# A nanobody against TusB, swap by swap

A tyrosine on a beta strand marks the binding site on TusB, a sulfur transfer complex subunit from Pasteurellaceae. Around it lie hydrophobic side chains, acidic residues and loops with exposed backbone. The binder was a 125-residue nanobody, numbered here sequentially rather than by an antibody scheme. All structures and outcomes below were computed, so they are plausible predictions that no measurement has checked.

Target sequence: MLYTFSQAVYDKNELNRYFQYMNEDDAVVLWQDGVLLAIKETDLLAESKAPIYVLDTDVQARGLVDLINDNWLISSDDLTELTNEVTPQFAL

Starting nanobody: QVQLVESGGGVVQTGDSLMLSCTVSGHISPRRVIGWFRQTPRKQREFVAAIPVLSGRTIYGNSVKGRFTVSRDNAKNMVYLRMNSLKPEDTAVYFCAVAAKANGPEVTEEFVLYWGQGTQVTVSS

Co-folded model of the target and the binder:
């Protein structure tokens, strides 16, 4: 399953439950305001079973390039490839 | 099922360059990270370098940053490690690995799904 997070703030208990049930065959995309989770939830994301991806254009637009792990960044073309490979999508 | 076969190891002198190759057999999801670890007899396996399949944004361990380059040839299913300015401290068995993810500035061994058999690199004084 592809989990897409678009918001800067989520209920912590719900967020923890989503990450608890993920595995290495799932994937996480942080985009729009959701890129802020890469700063606010560092420990949760570092421990995630699923790989973490952050849309580079949304990071750049918010001036966050120096605060987010570069190896998590993906382009819009990468995001398109990911959505084709990881199904279904769960938009949050 | 994924199989990894390393090649290109050998004995070289301090200051030399060497290129390791890893042949990757089987399907690799774009979610995976392919990279290199190294092992000396007295230490835990050390992360060397990796390349995420999807983004290509290479990751380097601090001890090799600026000296080593990881790259991938998707058409040939090959991953390379070019090692420049080799030091005796670089002497190790080098392993190709496929990991489920990178967990920040490096790949930790706990996320590795598949290991190669290893190739020996020896750097003489």
């Amino acid at each position: 399953m592809l989990y897409t997070f678009s918001q800067a703030v989520y209920d912590k208990n719900e967020l923890n439950r989503y990450f608890q049930y993920m595995n290495e065959d799932d994937a996480v995309v942080l985009w729009q305001d959701g890129v802020l989770l890469a700063i606010k939830e560092t420990d949760l994301l570092a421990e995630s079973k699923a790989p973490i991806y952050v849309l580079d254009t949304d990071v750049q637009a918010r001036g966050l390039v120096d605060l987010i792990n570069d190896n998590w960044l993906i382009s819009s073309d990468d995001l398109t490839e990911l959505t084709n490979e990881v199904t279904p999508q769960f938009a949050l | 099922q994924v199989q990894l076969v390393e090649s290109g190891g050998g004995v070289v002198q301090t200051g030399d360059s060497l290129m390791l190759s890893c042949t990757v057999s089987g399907h690799i999801s774009p979610r995976r990270v392919i990279g290199w670890f190294r092992q000396t007899p007295r230490k835990q396996r050390e992360f060397v370098a990796a390349i995420p399949v999807l983004s290509g944004r290479t990751i380097y361990g601090n001890s090799v940053k600026g000296r080593f380059t990881v790259s991938r040839d998707n058409a040939k299913n090959m991953v390379y490690l070019r090692m420049n300015s080799l030091k005796p401290e670089d002497t190790a068995v080098y392993f190709c690995a496929v990991a489920a993810k990178a967990n920040g500035p490096e790949v930790t061994e706990e996320f590795v799904l598949y290991w190669g058999q290893g190739t020996q690199v020896t750097v003489s004084s």

Initially, the nanobody's CDR1 loop lay near target Asp25 and Pro51, CDR2 reached from that tyrosine, Tyr53, to Asp70, and CDR3 met the stretch around Ser48. Each variant was built on, and compared with, the best design so far, called the baseline.

## L54A, S55K and E106G

According to the model, L54A, S55K and E106G together sharply decreased binding. No reliable pose emerged. Binder Leu54 had rested against target Tyr53, Ile74, Asp78, Glu81 and Leu82, while the other two positions made little contact. Shortening the leucine may have left a gap, though the swaps were not separated.

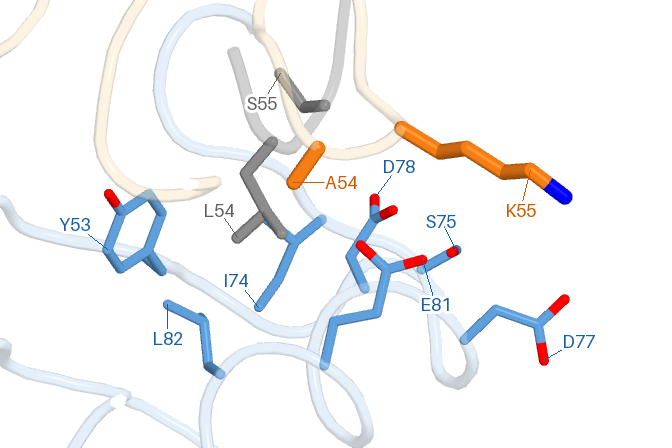
S55K and L54A near target Tyr53, Ile74, Asp78 and Leu82, with old side chains gray, new ones orange and target residues blue. Only one of the repeated predictions is pictured each time, with dashes for its possible hydrogen bonds; the discussion ignores those that don't recur across predictions.

## R57H

With R57H, the binder was predicted to fall far short of the baseline. In CDR2, Arg57 had formed salt bridges with target Asp56 and Asp70 and hydrogen-bonded to the Leu73 backbone. Histidine, shorter and mostly uncharged, only leaned on Asp70. Binder Lys101 also lost its bond to target Leu45.

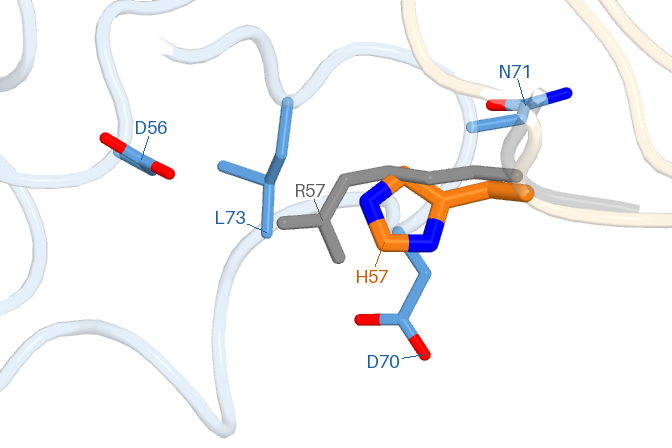
R57H beside target Asp56, Asp70 and Leu73.

## R32K, R57K and N103S

Against the baseline, R32K, R57K and N103S were predicted to leave a much poorer binder. The model could not place it reliably. Binder Arg32 had bonded to the target's Glu24 backbone and paired with Asp25, whereas Asn103 only grazed Ala46. Lysine preserves charge but not arginine's broad hydrogen-bonding tip, which may have mattered at either position.

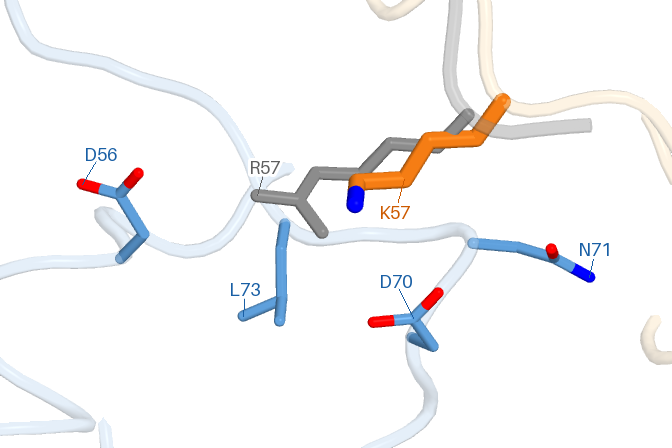
R57K beside target Asp56, Asp70 and Leu73.

## R57S

The R57S variant was expected to bind far worse. It had no dependable pose. Serine was presumably too short to replace the binder arginine's links to target Asp56, Asp70 and Leu73.

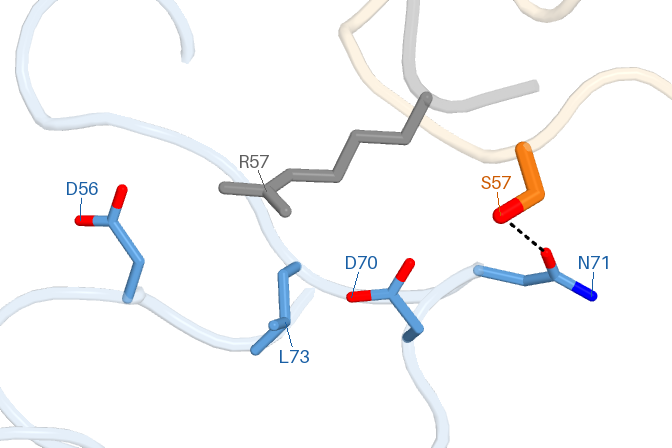
R57S with target Asp56, Asp70 and Leu73.

## P52K

In the model, P52K increased binding. Pro52 in CDR2 had only brushed target Asn71, whereas lysine lay against it and hydrogen-bonded to its backbone, which proline cannot do as a donor.

Other contacts shifted too. Binder Arg57 traded its Asp56 salt bridge for a bond to the Asp70 backbone, and Ala100 met target Glu24. Binder Lys101 gave up bonds to Leu45 and Ala46 and settled against Lys49. P52K entered the baseline.

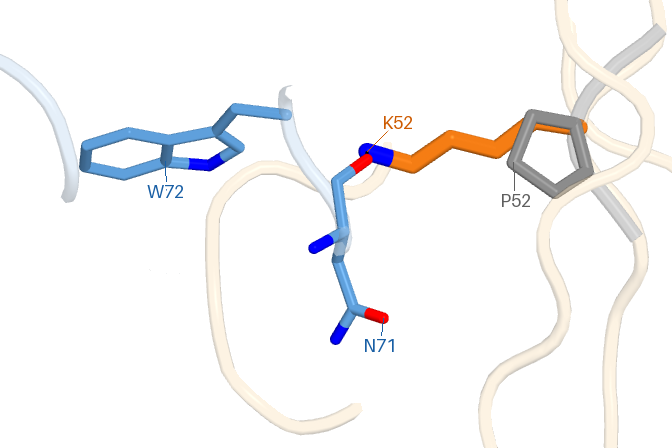
P52K beside target Asn71 and Trp72.

## N103R

Carrying N103R, the binder was computed to underperform the baseline badly. In the new baseline, CDR3's Asn103 hydrogen-bonded to the backbones of target Ser48, Ala50 and Ile52, while its own backbone bonded to Trp72. Arginine gave no credible pose, probably because it was too long for a niche that suited a compact amide.

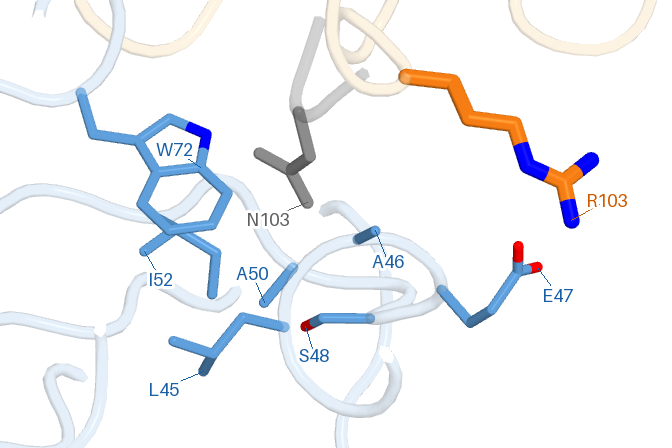
N103R laid onto the earlier design's pose, near target Ser48, Ala50, Ile52 and Trp72.

## K101R, A102G and L113A

K101R, A102G and L113A were predicted to make a better binder than the baseline. Arg101 kept the lysine's contacts with target Ser48, Lys49 and Pro51 and added a hydrogen bond to the Lys49 backbone. The other two CDR3 positions had no lasting target contact before or after, but could have influenced loop shape, so the credit cannot be assigned. All three were carried forward.

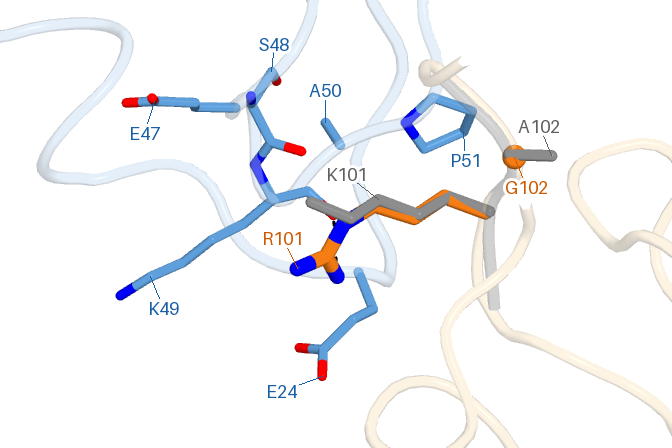
K101R and A102G near target Ser48, Lys49 and Pro51.

## R101Q

The R101Q variant was expected to bind worse. Glutamine stayed against target Pro51 but left Ser48 and Lys49, hydrogen-bonding to Tyr53 instead. Binder Arg32 also lost its links to Glu24 and Asp25. The new bond apparently did not repay those losses.

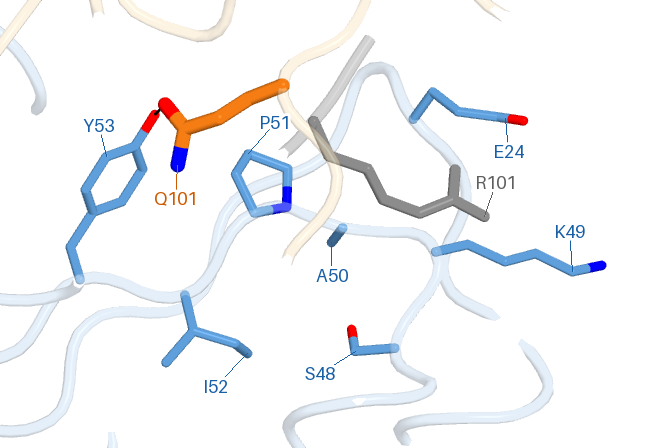
R101Q among target Ser48, Lys49, Pro51 and Tyr53.

## R31H

According to the model, R31H greatly decreased binding. Arg31 in CDR1 had stretched along target Asp25, Ala27, Pro51 and Val86, bonding to the Asp25 backbone. Histidine touched only Pro51 and Tyr53, though the binder's backbone bond to Tyr53 survived. A short, rigid ring seemed unable to cover the same surface.

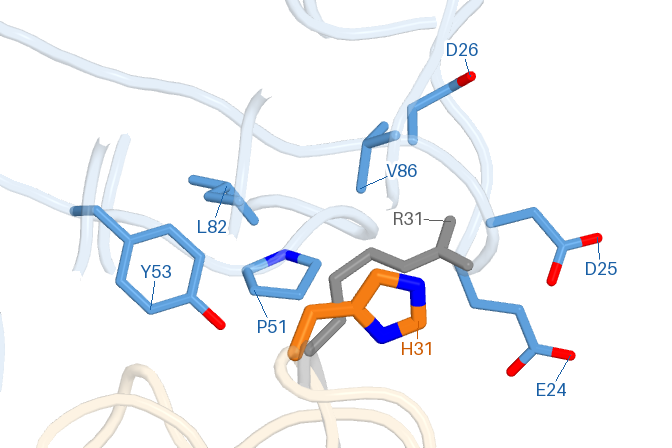
R31H near target Asp25, Pro51, Tyr53 and Val86.

## R31Y, R57S and T58S

With R31Y, R57S and T58S, predicted binding fell far below the baseline. No trustworthy pose remained. Binder Arg57 had by now shifted to rest on target Asn71 and Leu73 without salt bridges, and Thr58 only skimmed Asn71. Serine at 57 had already fared poorly alone, so the tyrosine's own effect was unclear.

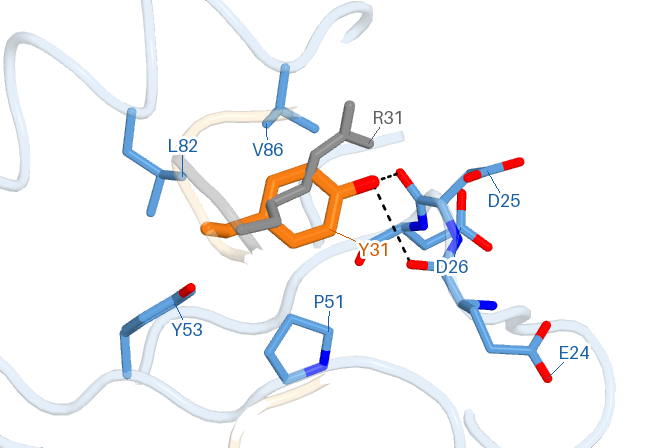
R31Y near target Asp25, Pro51, Tyr53 and Val86.

## R31A, K52R and R57L

Relative to the baseline, R31A, K52R and R57L were predicted to leave a far poorer binder. The model found no convincing placement. These swaps cut back the side chain covering target Ala27 and Pro51 and altered both Lys52 and Arg57, the binder residues beside Asn71. Any of them could have contributed.

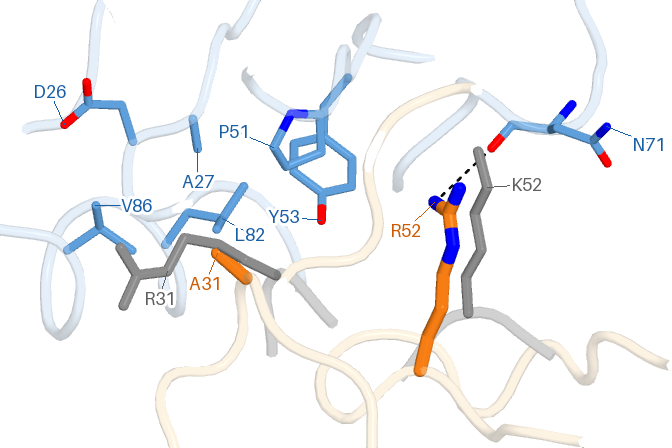
R31A and K52R with target Ala27, Pro51, Asn71 and Val86.

## T58I, A100V and R101I

The T58I, A100V and R101I variant was expected to bind about as well as the baseline. Binder Ile58 still only grazed target Asn71, and Val100 kept the contact with Glu24. Ile101 lost arginine's hydrogen bonds but lay against Lys49 and Ala50, while binder Arg31 slipped off Ala27. Nonpolar contact with this loop may have substituted for the bonds, though the other swaps could have compensated. The baseline stayed unchanged.

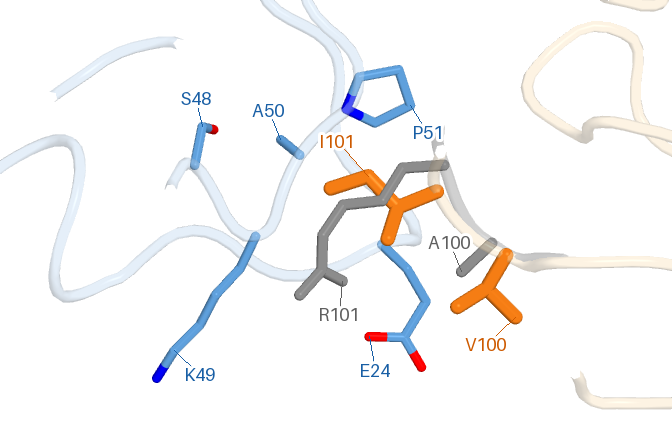
R101I and A100V near target Glu24, Lys49 and Ala50.

## R32Y, S55G and R57K

In the model, R32Y, S55G and R57K decreased binding steeply. Binder Tyr32 lost the arginine's hold on target Glu24 and Asp25, and Gly55 remained peripheral. Lys57 gained a salt bridge with Asp70 but left Leu73. Elsewhere, binder Arg31 gained a bond to Glu24 and left Ala27, and Arg101 lost its Lys49 bond. A new charge pair was evidently no guarantee of improvement.

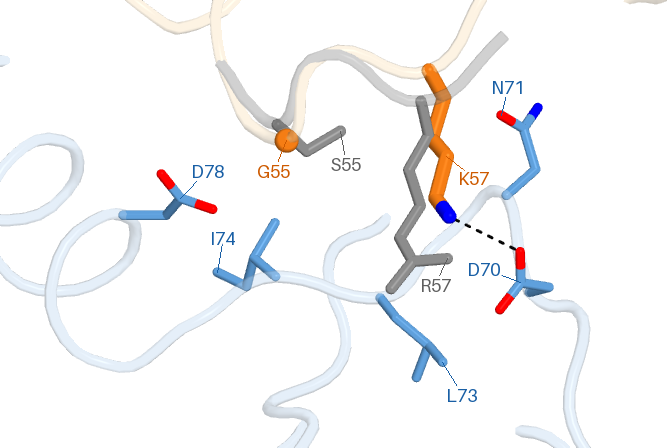
R57K and S55G near target Asp70, Asn71, Leu73 and Asp78.

## L54H

With L54H, the binder was predicted to trail the baseline by a wide margin. It could not be placed with confidence. Binder Leu54 had fitted against target Tyr53, Asp78, Glu81 and Leu82. Despite the nearby acids, this patch seemed to prefer a branched, nonpolar side chain to a polar ring.

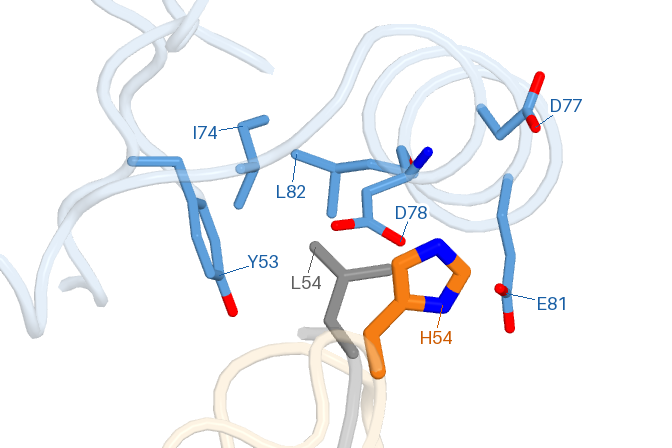
L54H laid onto the earlier design's pose, near target Tyr53, Asp78, Glu81 and Leu82.

## H27T, S55Y and R101L

Against the baseline, H27T, S55Y and R101L were predicted to give a much weaker binder. Its pose was unresolved. Binder His27 had only brushed target Glu85, and Ser55 had sat at the edge of Leu73, Ile74 and Asp78. Tyrosine might have crowded that edge, and leucine could not reproduce Arg101's hydrogen bonds, but the contacts did not identify a cause.

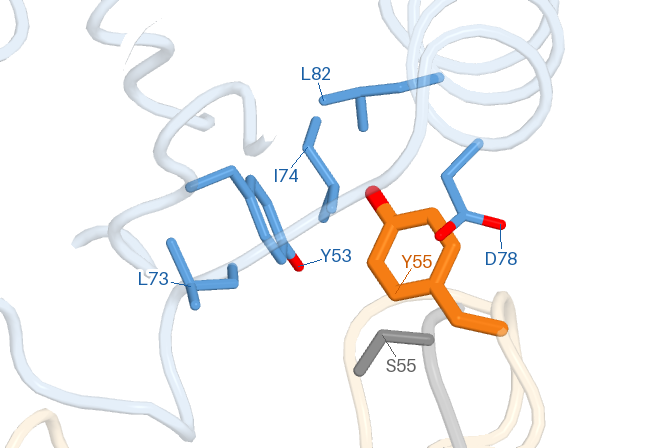
S55Y near target Leu73, Ile74 and Asp78.

## R31M

The R31M variant was expected to bind better. Methionine retained the binder arginine's contacts with target Asp25, Ala27, Pro51 and Val86. The hydrogen bonds to Asp25 and Tyr53 disappeared, as did binder Arg32's salt bridge with Asp25. Taken with the histidine result, this suggested that a long, flexible chain covering the largely nonpolar patch mattered more than charge. R31M was kept.

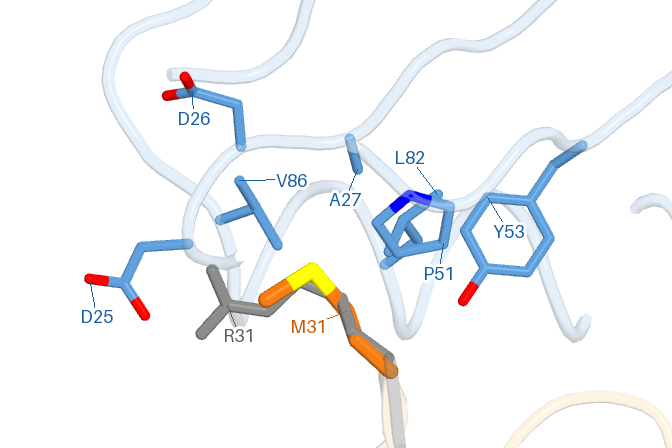
R31M against target Asp25, Ala27, Pro51 and Val86.

## The final design

The best design combined R31M, P52K, K101R, A102G and L113A. It was predicted to bind far better than the starting nanobody, with a confidently modelled interface.

Final sequence: QVQLVESGGGVVQTGDSLMLSCTVSGHISPMRVIGWFRQTPRKQREFVAAIKVLSGRTIYGNSVKGRFTVSRDNAKNMVYLRMNSLKPEDTAVYFCAVAARGNGPEVTEEFVAYWGQGTQVTVSS

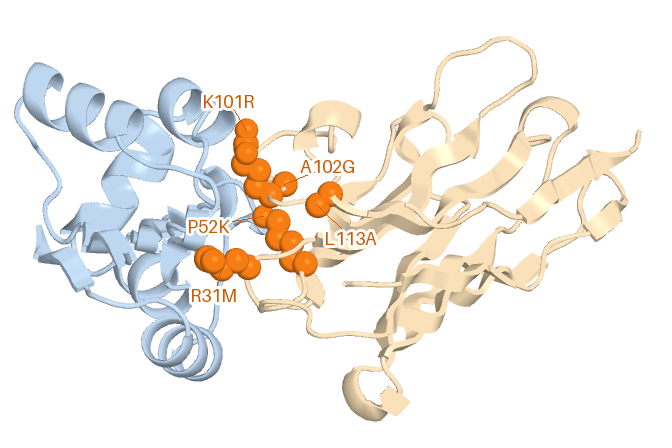
The final complex, with the target pale blue, the binder pale orange and side chains that differ from the start as orange spheres.

## What TusB asks of a binder

The predictions favored nonpolar cover on either side of target Tyr53: flexible methionine at binder position 31, over Ala27, Pro51 and Val86, and leucine at 54, against Tyr53 and Leu82. They also favored hydrogen bonds to exposed target backbone, from Lys52 to Asn71 and from compact Asn103 to Ser48, Ala50 and Ile52.

Arginine was preferred at binder position 57, beside target Asn71 and Leu73, even after its salt bridges had gone. At 101, contact with target Lys49 appeared useful, whether from arginine or, in one combination, isoleucine. Binder Pro30, Ile59 and Ala100 completed the rim at target Glu85, Asn71 and Glu24.

The predictions argued against histidine at binder positions 31, 54 or 57, serine at 57, glutamine at 101 and arginine at 103. Although the site is rich in acids, fit to its surface and backbone appeared a better guide than salt bridges alone.